# A nanobody against TonB: recognition at a tyrosine and its neighbours

A tyrosine on a β-strand, offering both an aromatic face and a hydroxyl group, was the most distinctive residue of this site on TonB from Candidatus Kryptonia. The binder was a nanobody, with residues numbered sequentially along each chain. All structures and changes in binding came from computation, not experiment.

Target sequence: MLRKIFYLGIALIIASCTKMNDDKAKSINTPVTPKFEPRKESYSIMAEKMPEIIGGLESIQKKVIYPEEAIKNKIEGTVYVLAYVNENGDVDFAEVLKGIGYGCDETAKKAVLETKFKPAYTQGKPIKVRIVIPIRFKLSK

Starting nanobody: QVQLVESGGGLVQAGGSLRLSCAASGFTADILNYYWYRQAPGKEREWVAAILVFSGDTEYADSVKGRFTISRDNAKNTVYLQMNSLKPEDTAVYYCYVLVSRDYWGQGTQVTVSA

A model of the two together, with the target as the first chain:
């Protein structure tokens, strides 16, 4: 009981701080080299046959955990995740391009990372692509 | 429902320019990607250009790189293809294509480039 009440207080403060968080207003910071980011140029955004989610978009939606903070605050919307899909149909890296906060962005990214694809093909060969995956958060009723 | 309307095609002399537009309407969710394809008579449809809406990343076919520029206006749900230094081999029907929850194709607009 006490842990849940304490978490709710923190979540409300965090949610307010994350709504319009652009610490890049200074824009004077040294460029940060991202760790574990794949080279974008190795992942095409075009293919003759784009990757297909094994089990369809429905299979990803089943993996998405609706965060307690988002439920309590009745947060709905779509998180857009860029999936870096390799030649084997596995997701090498994922990043949130547009989020809704309240923990939704993190659970959407995790669900995409665990997703299997039929790979993209060009000229009969599998290729690396990056593709945007919409992850919908909608409360039943 | 969802509609894609291409425009801006026509006849132009080699070395000239055209700007194609594709207006998307009827979407209830954000458009993720815009693509331009083209198909010349008797040939297979080929990729021309792509843009990811949320990142602004672009990619071009080698045959048009440096001559064509894809851009978008998210407020109008419109994608553009600026075609410069046109060649007779650019003659084709140009199609837009959007990625949302399923594939949508426009009707195409004819571009003809005279020698």
């Amino acid at each position: 009981m006490l842990r849940k009440i304490f978490y709710l207080g923190i979540a409300l403060i965090i949610a307010s701080c994350t709504k319009m968080n652009d610490d890049k207003a200074k824009s004077i910071n040294t460029p940060v080299t991202p760790k574990f980011e794949p080279r974008k140029e190795s992942y095409s955004i075009m293919a003759e046959k784009m990757p297909e989610i094994i089990g369809g978009l429905e299979s990803i939606q089943k993996k998405v955990i609706y965060p307690e903070e988002a439920i309590k605050n009745k947060i709905e919307g779509t998180v857009y995740v860029l999936a870096y899909v390799n030649e084997n149909g596995d997701v090498d890296f994922a990043e949130v391009l547009k989020g809704i906060g309240y923990g939704c962005d993190e659970t959407a990214k995790k669900a995409v990372l665990e997703t299997k694809f039929k790979p993209a093909y060009t000229q009969g060969k599998p290729i690396k692509v990056r593709i945007v995956i919409p992850i919908r958060f909608k409360l039943s009723k | 429902q969802v509609q894609l309307v291409e425009s801006g095609g026509g006849l132009v002399q080699a070395g000239g320019s055209l700007r194609l537009s594709c207006a998307a309407s009827g979407f209830t969710a954000d458009i993720l990607n815009y693509y331009w394809y083209r198909q010349a008579p008797g040939k297979e449809r080929e990729w021309v250009a792509a843009i990811l809406v949320f990142s602004g990343d672009t990619e071009y076919a080698d045959s048009v790189k440096g001559r064509f520029t894809i851009s978008r206006d998210n407020a109008k749900n419109t994608v553009y293809l600026q075609m410069n230094s046109l060649k007779p081999e650019d003659t084709a029907v140009y199609y837009c294509y959007v990625l949302v929850s399923r594939d949508y194709w426009g009707q195409g607009t004819q571009v003809t480039v005279s020698a």

The tyrosine, target Y80, lay among strand residues L97, K98, V132 and P134 and was met by the binder's CDR1 and CDR2. A target loop spanning S44 to E48 met CDR2, CDR1 and the framework.

## The target loop and the basic residues

The first variant changed Y to F at position 35 (CDR1), D to N at 57 (CDR2) and L to I at 99 (CDR3). Its predicted affinity was severely compromised, and no reliable complex emerged. Binder Y35 had hydrogen-bonded to the backbone of target I45, D57 had formed salt bridges with target K40 and R130, and L99 had rested on target I131. Removing the hydroxyl or the charge might have contributed.

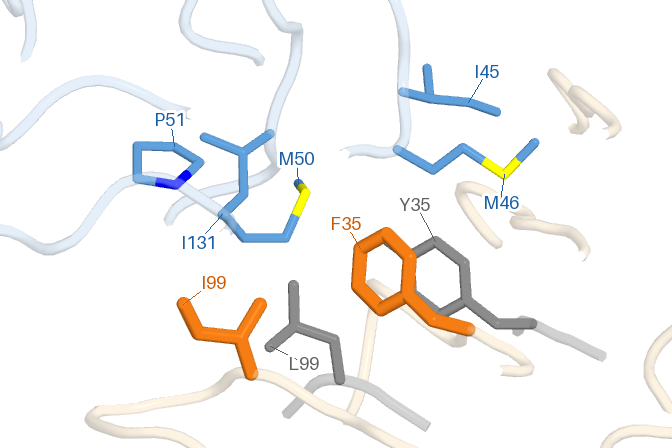
Y to F at 35 and L to I at 99 near target I45, M46 and I131, with old side chains gray, new ones orange and target residues blue. Here and below, any dashes link polar atoms that lie close in one sampled model; the text counts only contacts that most of the models share.

With D to P at position 30 and L to Y at 32 in CDR1, Y to F at 35 and D to E at 57, the variant was predicted to bind less strongly than the starting design. Binder P30 and Y32 still met target Y80, but the salt bridge from position 30 to target K98 disappeared. Binder F35 lacked the backbone hydrogen bond, and E57 paired only with target R130. These polar losses plausibly added up.

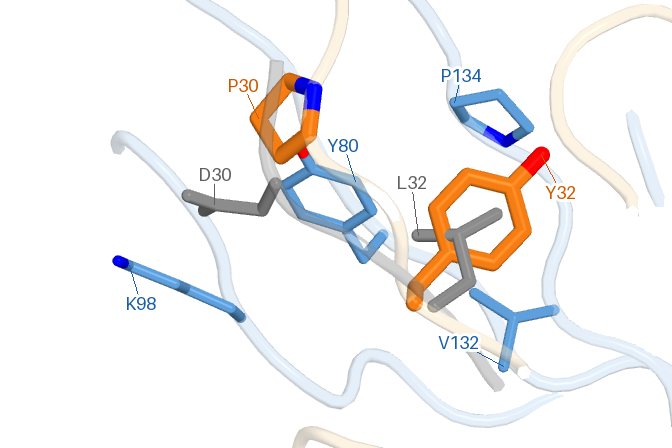
L to Y at 32 and D to P at 30 near target Y80, K98, V132 and P134.

## The surface around target I45 and Y80

Our model estimated that A to D at position 29 (CDR1) with L to I at 52 (CDR2) boosted binding, and both were carried forward. Position 29 made no lasting contact either way, while binder I52 lay against target I45 as leucine had. The nanobody shifted, bringing its S55 onto target L97. Isoleucine's branching may have favored this seating.

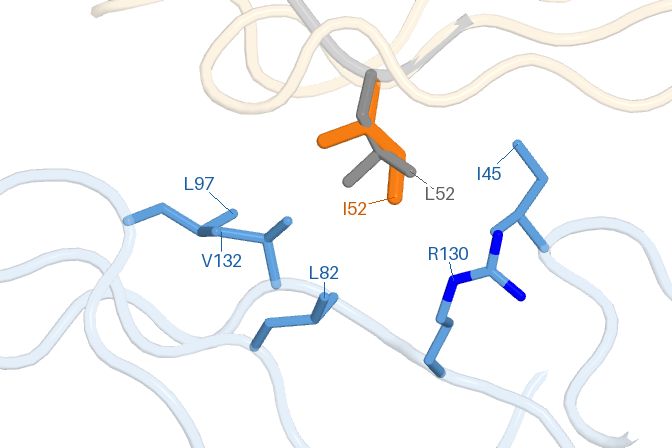
L to I at 52 near target I45, L97 and V132, with the old binder superimposed on the new pose.

Predicted affinity fell sharply for D to I at position 30 and N to A at 33 in CDR1, with A to W at 50 and S to L at 55 in CDR2. No credible pose was found. Binder D30 had by then been hydrogen-bonded to target Y80, and A50 had sat against target I45 and M46, where tryptophan may have been too bulky.

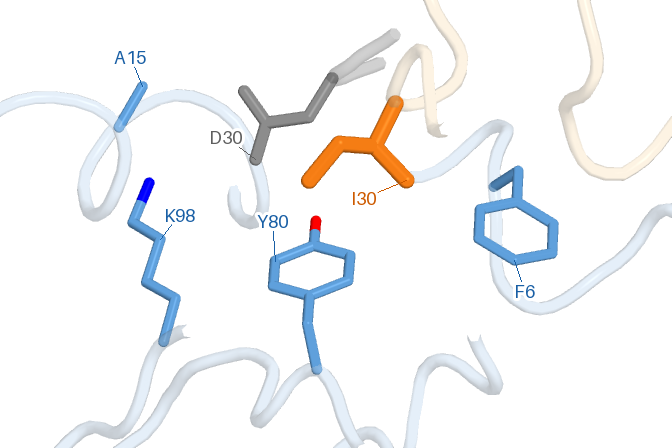
D to I at 30 near target Y80 and K98, with the variant superimposed on the earlier pose.

A variant combining D to P at position 29, F to K at 54 (CDR2), and S to D at 101 and R to G at 102 (CDR3) was expected to bind far less strongly than the best design so far. Its placement was uncertain. Of the replaced residues, only F54 had packed firmly, against target Y80, L97 and K98. Lysine would bring a positive charge to that largely nonpolar patch, beside another lysine.

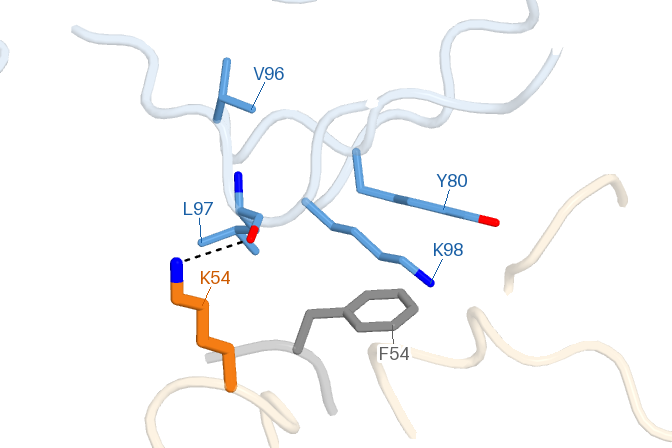
F to K at 54 near target Y80, L97 and K98.

Our model estimated that D to S at position 29 with S to T at 101 left binding essentially unchanged, and neither was kept. Position 29 still lacked a steady partner. Binder T101 reached target L12 and P134, without evident benefit.

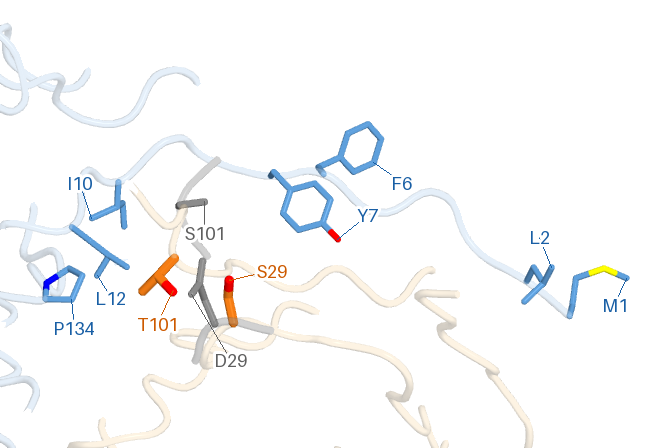
S to T at 101 and D to S at 29 with target F6, Y7, L12 and P134.

## Along the loop from target S44 to M46

For E to Y at position 59 (CDR2) with D to M at 103 (CDR3), predicted affinity was badly compromised, with no dependable pose. Binder D103 had had no regular partner, whereas E59 had hydrogen-bonded to target S44 and the I45 backbone. An aromatic ring probably could not reproduce that carboxylate's geometry.

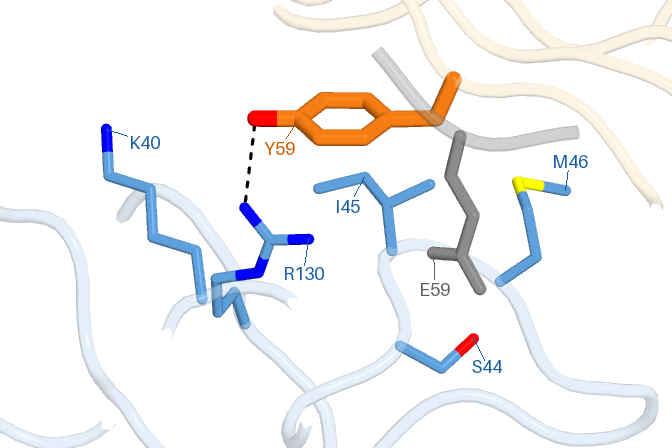
E to Y at 59 near target S44, I45 and M46.

The variant with D to G at position 30 and A to G at 50 bound less strongly in the model than the best design so far. The glycines only grazed their partners, target Y80 and the I45–M46 pair respectively, and binder S55 left target L97. Even alanine's methyl group may have filled useful space.

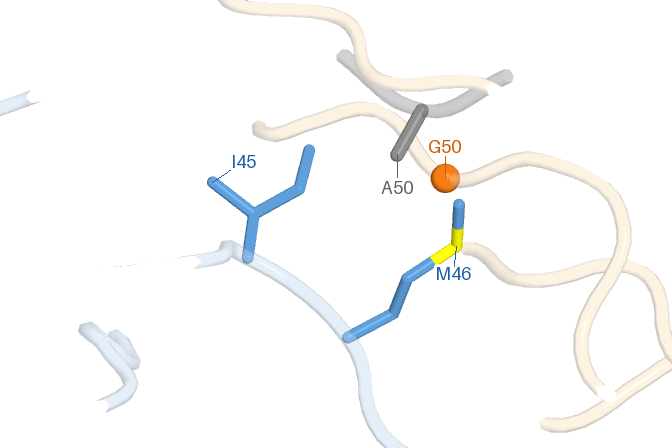
A to G at 50 near target I45 and M46.

By our estimate, Y to W at position 35 with R to W at 102 made little difference to binding, and both were set aside. Binder W35, also a hydrogen-bond donor, retained the bond to the target I45 backbone but lost packing on M46. W102 found no stable partner.

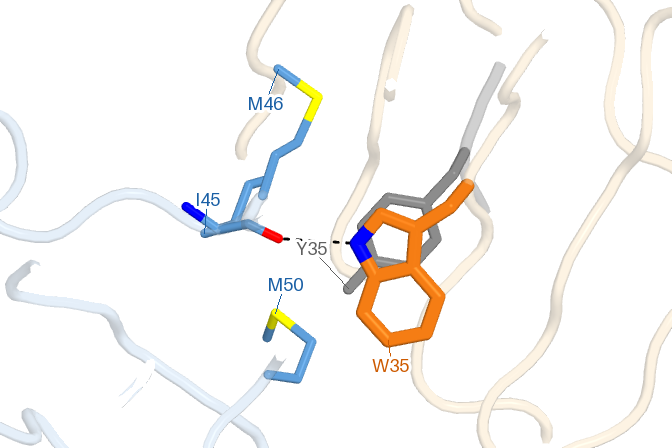
Y to W at 35 near target I45, M46 and M50.

## The patch at target Y80, L97 and K98

Predicted affinity improved with D to R at position 30, F to L at 54 and V to S at 100 (CDR3), giving a new best design so far. Binder L54 covered the same target residues as phenylalanine, so an aromatic ring seemed unnecessary. R30 packed against target Y80 and K98 despite the like charge, perhaps through its long aliphatic stem, while S100 made no steady contact. No single mutation could be credited.

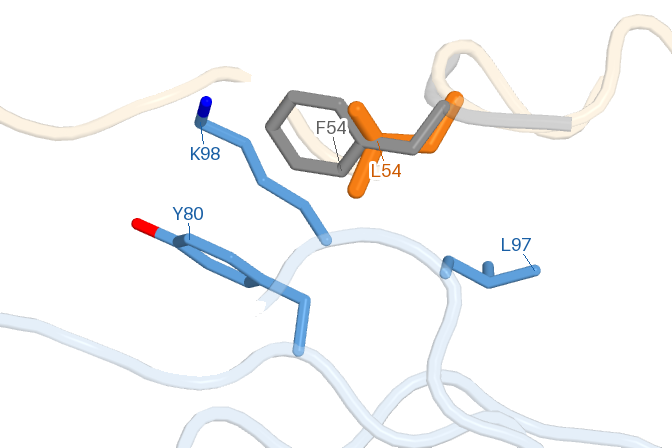
F to L at 54 near target Y80, L97 and K98.

A variant with R to D at position 30, I to L at 52, L to K at 54 and R to G at 102 was predicted to bind much less strongly. Binder D30 regained its hydrogen bond to target Y80 and L52 added contacts with target R130 and V132. However, K54 placed its charge near target K98, and binder Y35 and E59 each lost bonding to the target loop's backbone.

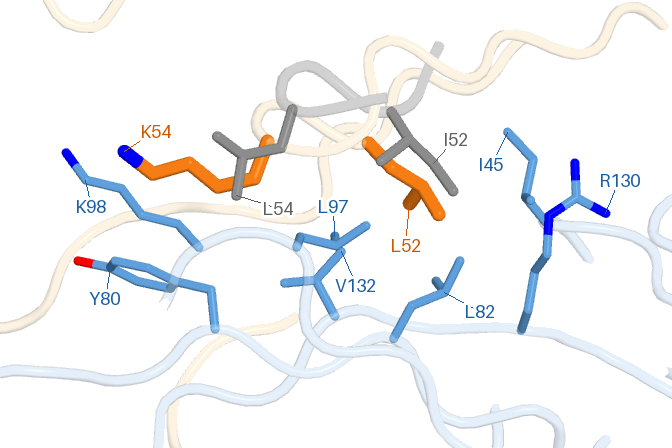
I to L at 52 and L to K at 54 near target I45, Y80, L97 and K98.

Our model estimated that I to L at position 52, L to K at 54, S to T at 55 and S to V at 100 greatly diminished binding. Binder K54 retained only target L97, T55 lost that contact, and R30 came away from target Y80 and K98. Every variant with K54 had fared poorly, implicating lysine, although it was never tested alone.

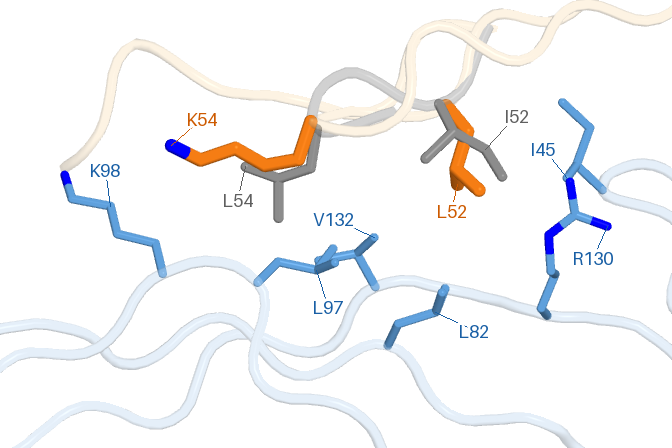
I to L at 52 and L to K at 54 near target I45, L97 and K98, with the old binder superimposed on the new pose.

## The CDR2 carboxylates and the contacts with target I45

Computed affinity dropped steeply for D to N at position 57 with E to L at 59, and no convincing complex formed. Neutral asparagine could not supply the salt bridges to target K40 and R130, nor leucine the hydrogen bonds to target S44 and the loop backbone.

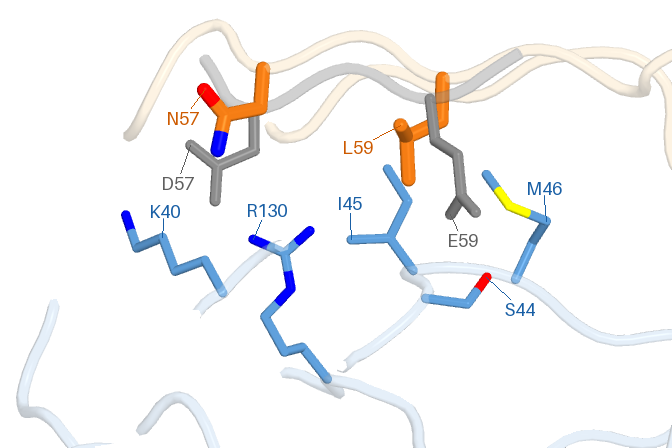
E to L at 59 and D to N at 57 near target K40, S44, I45 and R130.

With R to E at position 30, L to Y at 32, Y to I at 35 and I to A at 52, the variant was expected to bind far less strongly than the best design so far. Binder E30 gained a salt bridge to target K98, but I35 lost the backbone hydrogen bond, A52 scarcely reached target I45, and framework W47 lost several contacts. The new charge pair apparently could not offset the looser fit.

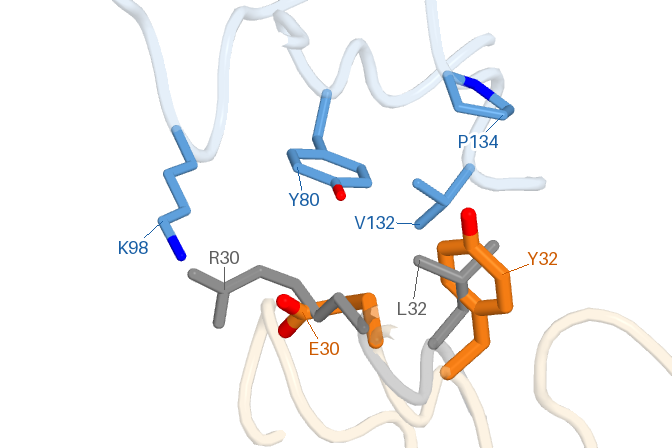
L to Y at 32 and R to E at 30 near target Y80, K98 and V132.

Our model estimated that Y to K at position 35 with I to Y at 52 sharply diminished binding, leaving the pose unresolved. Lysine put a charge where a ring had covered target M46, and tyrosine may have crowded target I45.

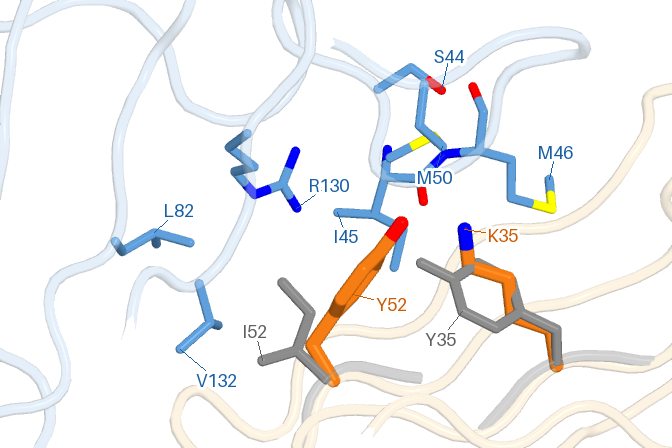
I to Y at 52 and Y to K at 35 near target I45, M46 and V132, with the variant superimposed on the earlier pose.

## The strands bearing target L97 and P134

For N to S at position 33, S to T at 55, S to V at 101 and D to S at 103, predicted affinity improved, and all were carried forward. Binder T55 stayed on target L97, V101 brushed target L57 and P134, and S33 and S103 had no steady partners. Elsewhere, binder L32 regained target V132, Y37 met target M46, and Y35 gained target M50 while losing its backbone hydrogen bond. Broader nonpolar packing may explain the gain, and that bond appeared dispensable here.

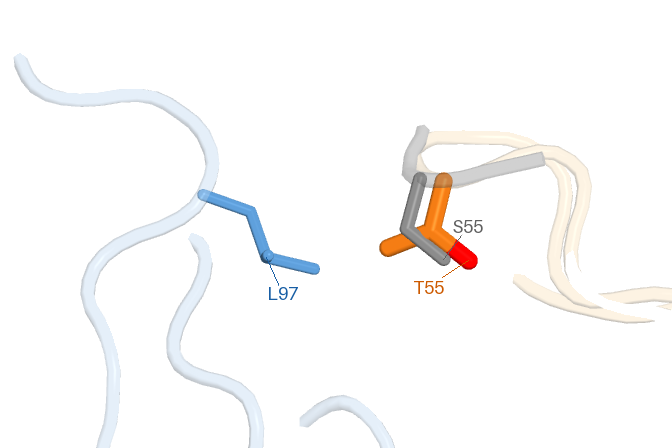
S to T at 55 beside target L97.

A variant with D to W at position 29, L to F at 32, I to D at 52 and T to W at 55 was predicted to bind much less strongly, with no trustworthy pose. Aspartate put a charge against nonpolar target I45, while the larger rings at 32 and 55 may have crowded target Y80 and L97.

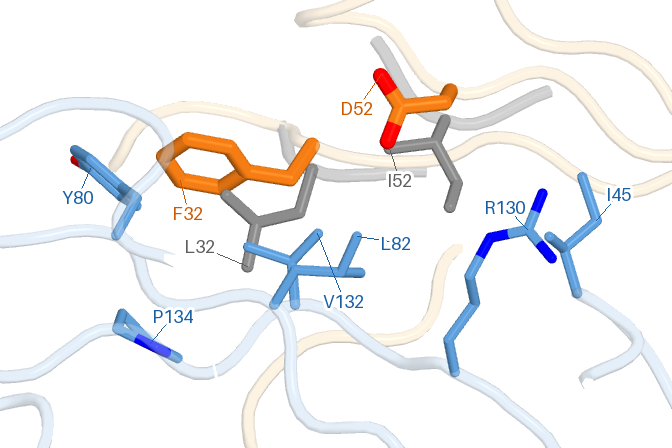
L to F at 32 and I to D at 52 near target I45, Y80 and V132, with the variant superimposed on the earlier pose.

## The whole interface

The best design overall carried D29, R30, S33, I52, L54, T55, S100, V101 and S103. Its interface was modelled with confidence, and its predicted binding far exceeded that of the starting nanobody.

Final nanobody: QVQLVESGGGLVQAGGSLRLSCAASGFTDRILSYYWYRQAPGKEREWVAAIIVLTGDTEYADSVKGRFTISRDNAKNTVYLQMNSLKPEDTAVYYCYVLSVRSYWGQGTQVTVSA

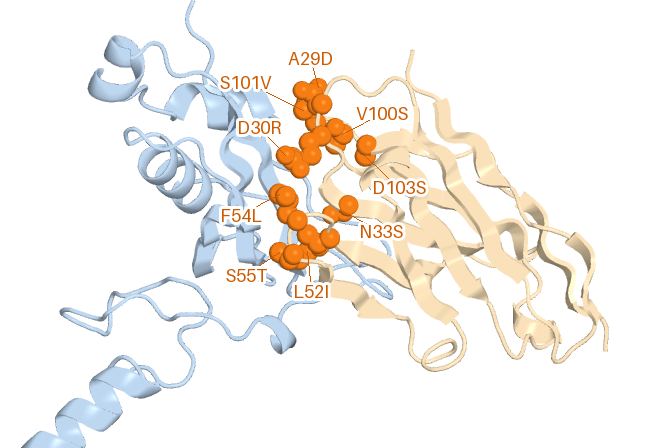
The final complex, with the target pale blue, the binder pale orange and side chains that differ from the start as orange spheres.

Although mutations were always tested in combination, the predictions favored moderately sized nonpolar side chains on the binder: leucine at 32 and 54 around target Y80, and alanine at 50 and isoleucine at 52 against target I45. They favored an aromatic hydrogen-bond donor at 35 beside the target loop, supported by framework Y37 and W47, and serine or threonine at 55 against target L97. Aspartate at 57 suited target R130, and glutamate at 59 suited target S44 and the loop backbone. Position 30 accepted arginine and needed no salt bridge.

The predictions disfavored variants that placed lysine at 54, put charge or bulk against target I45 and M46, shrank positions 50 or 52, or removed either CDR2 carboxylate.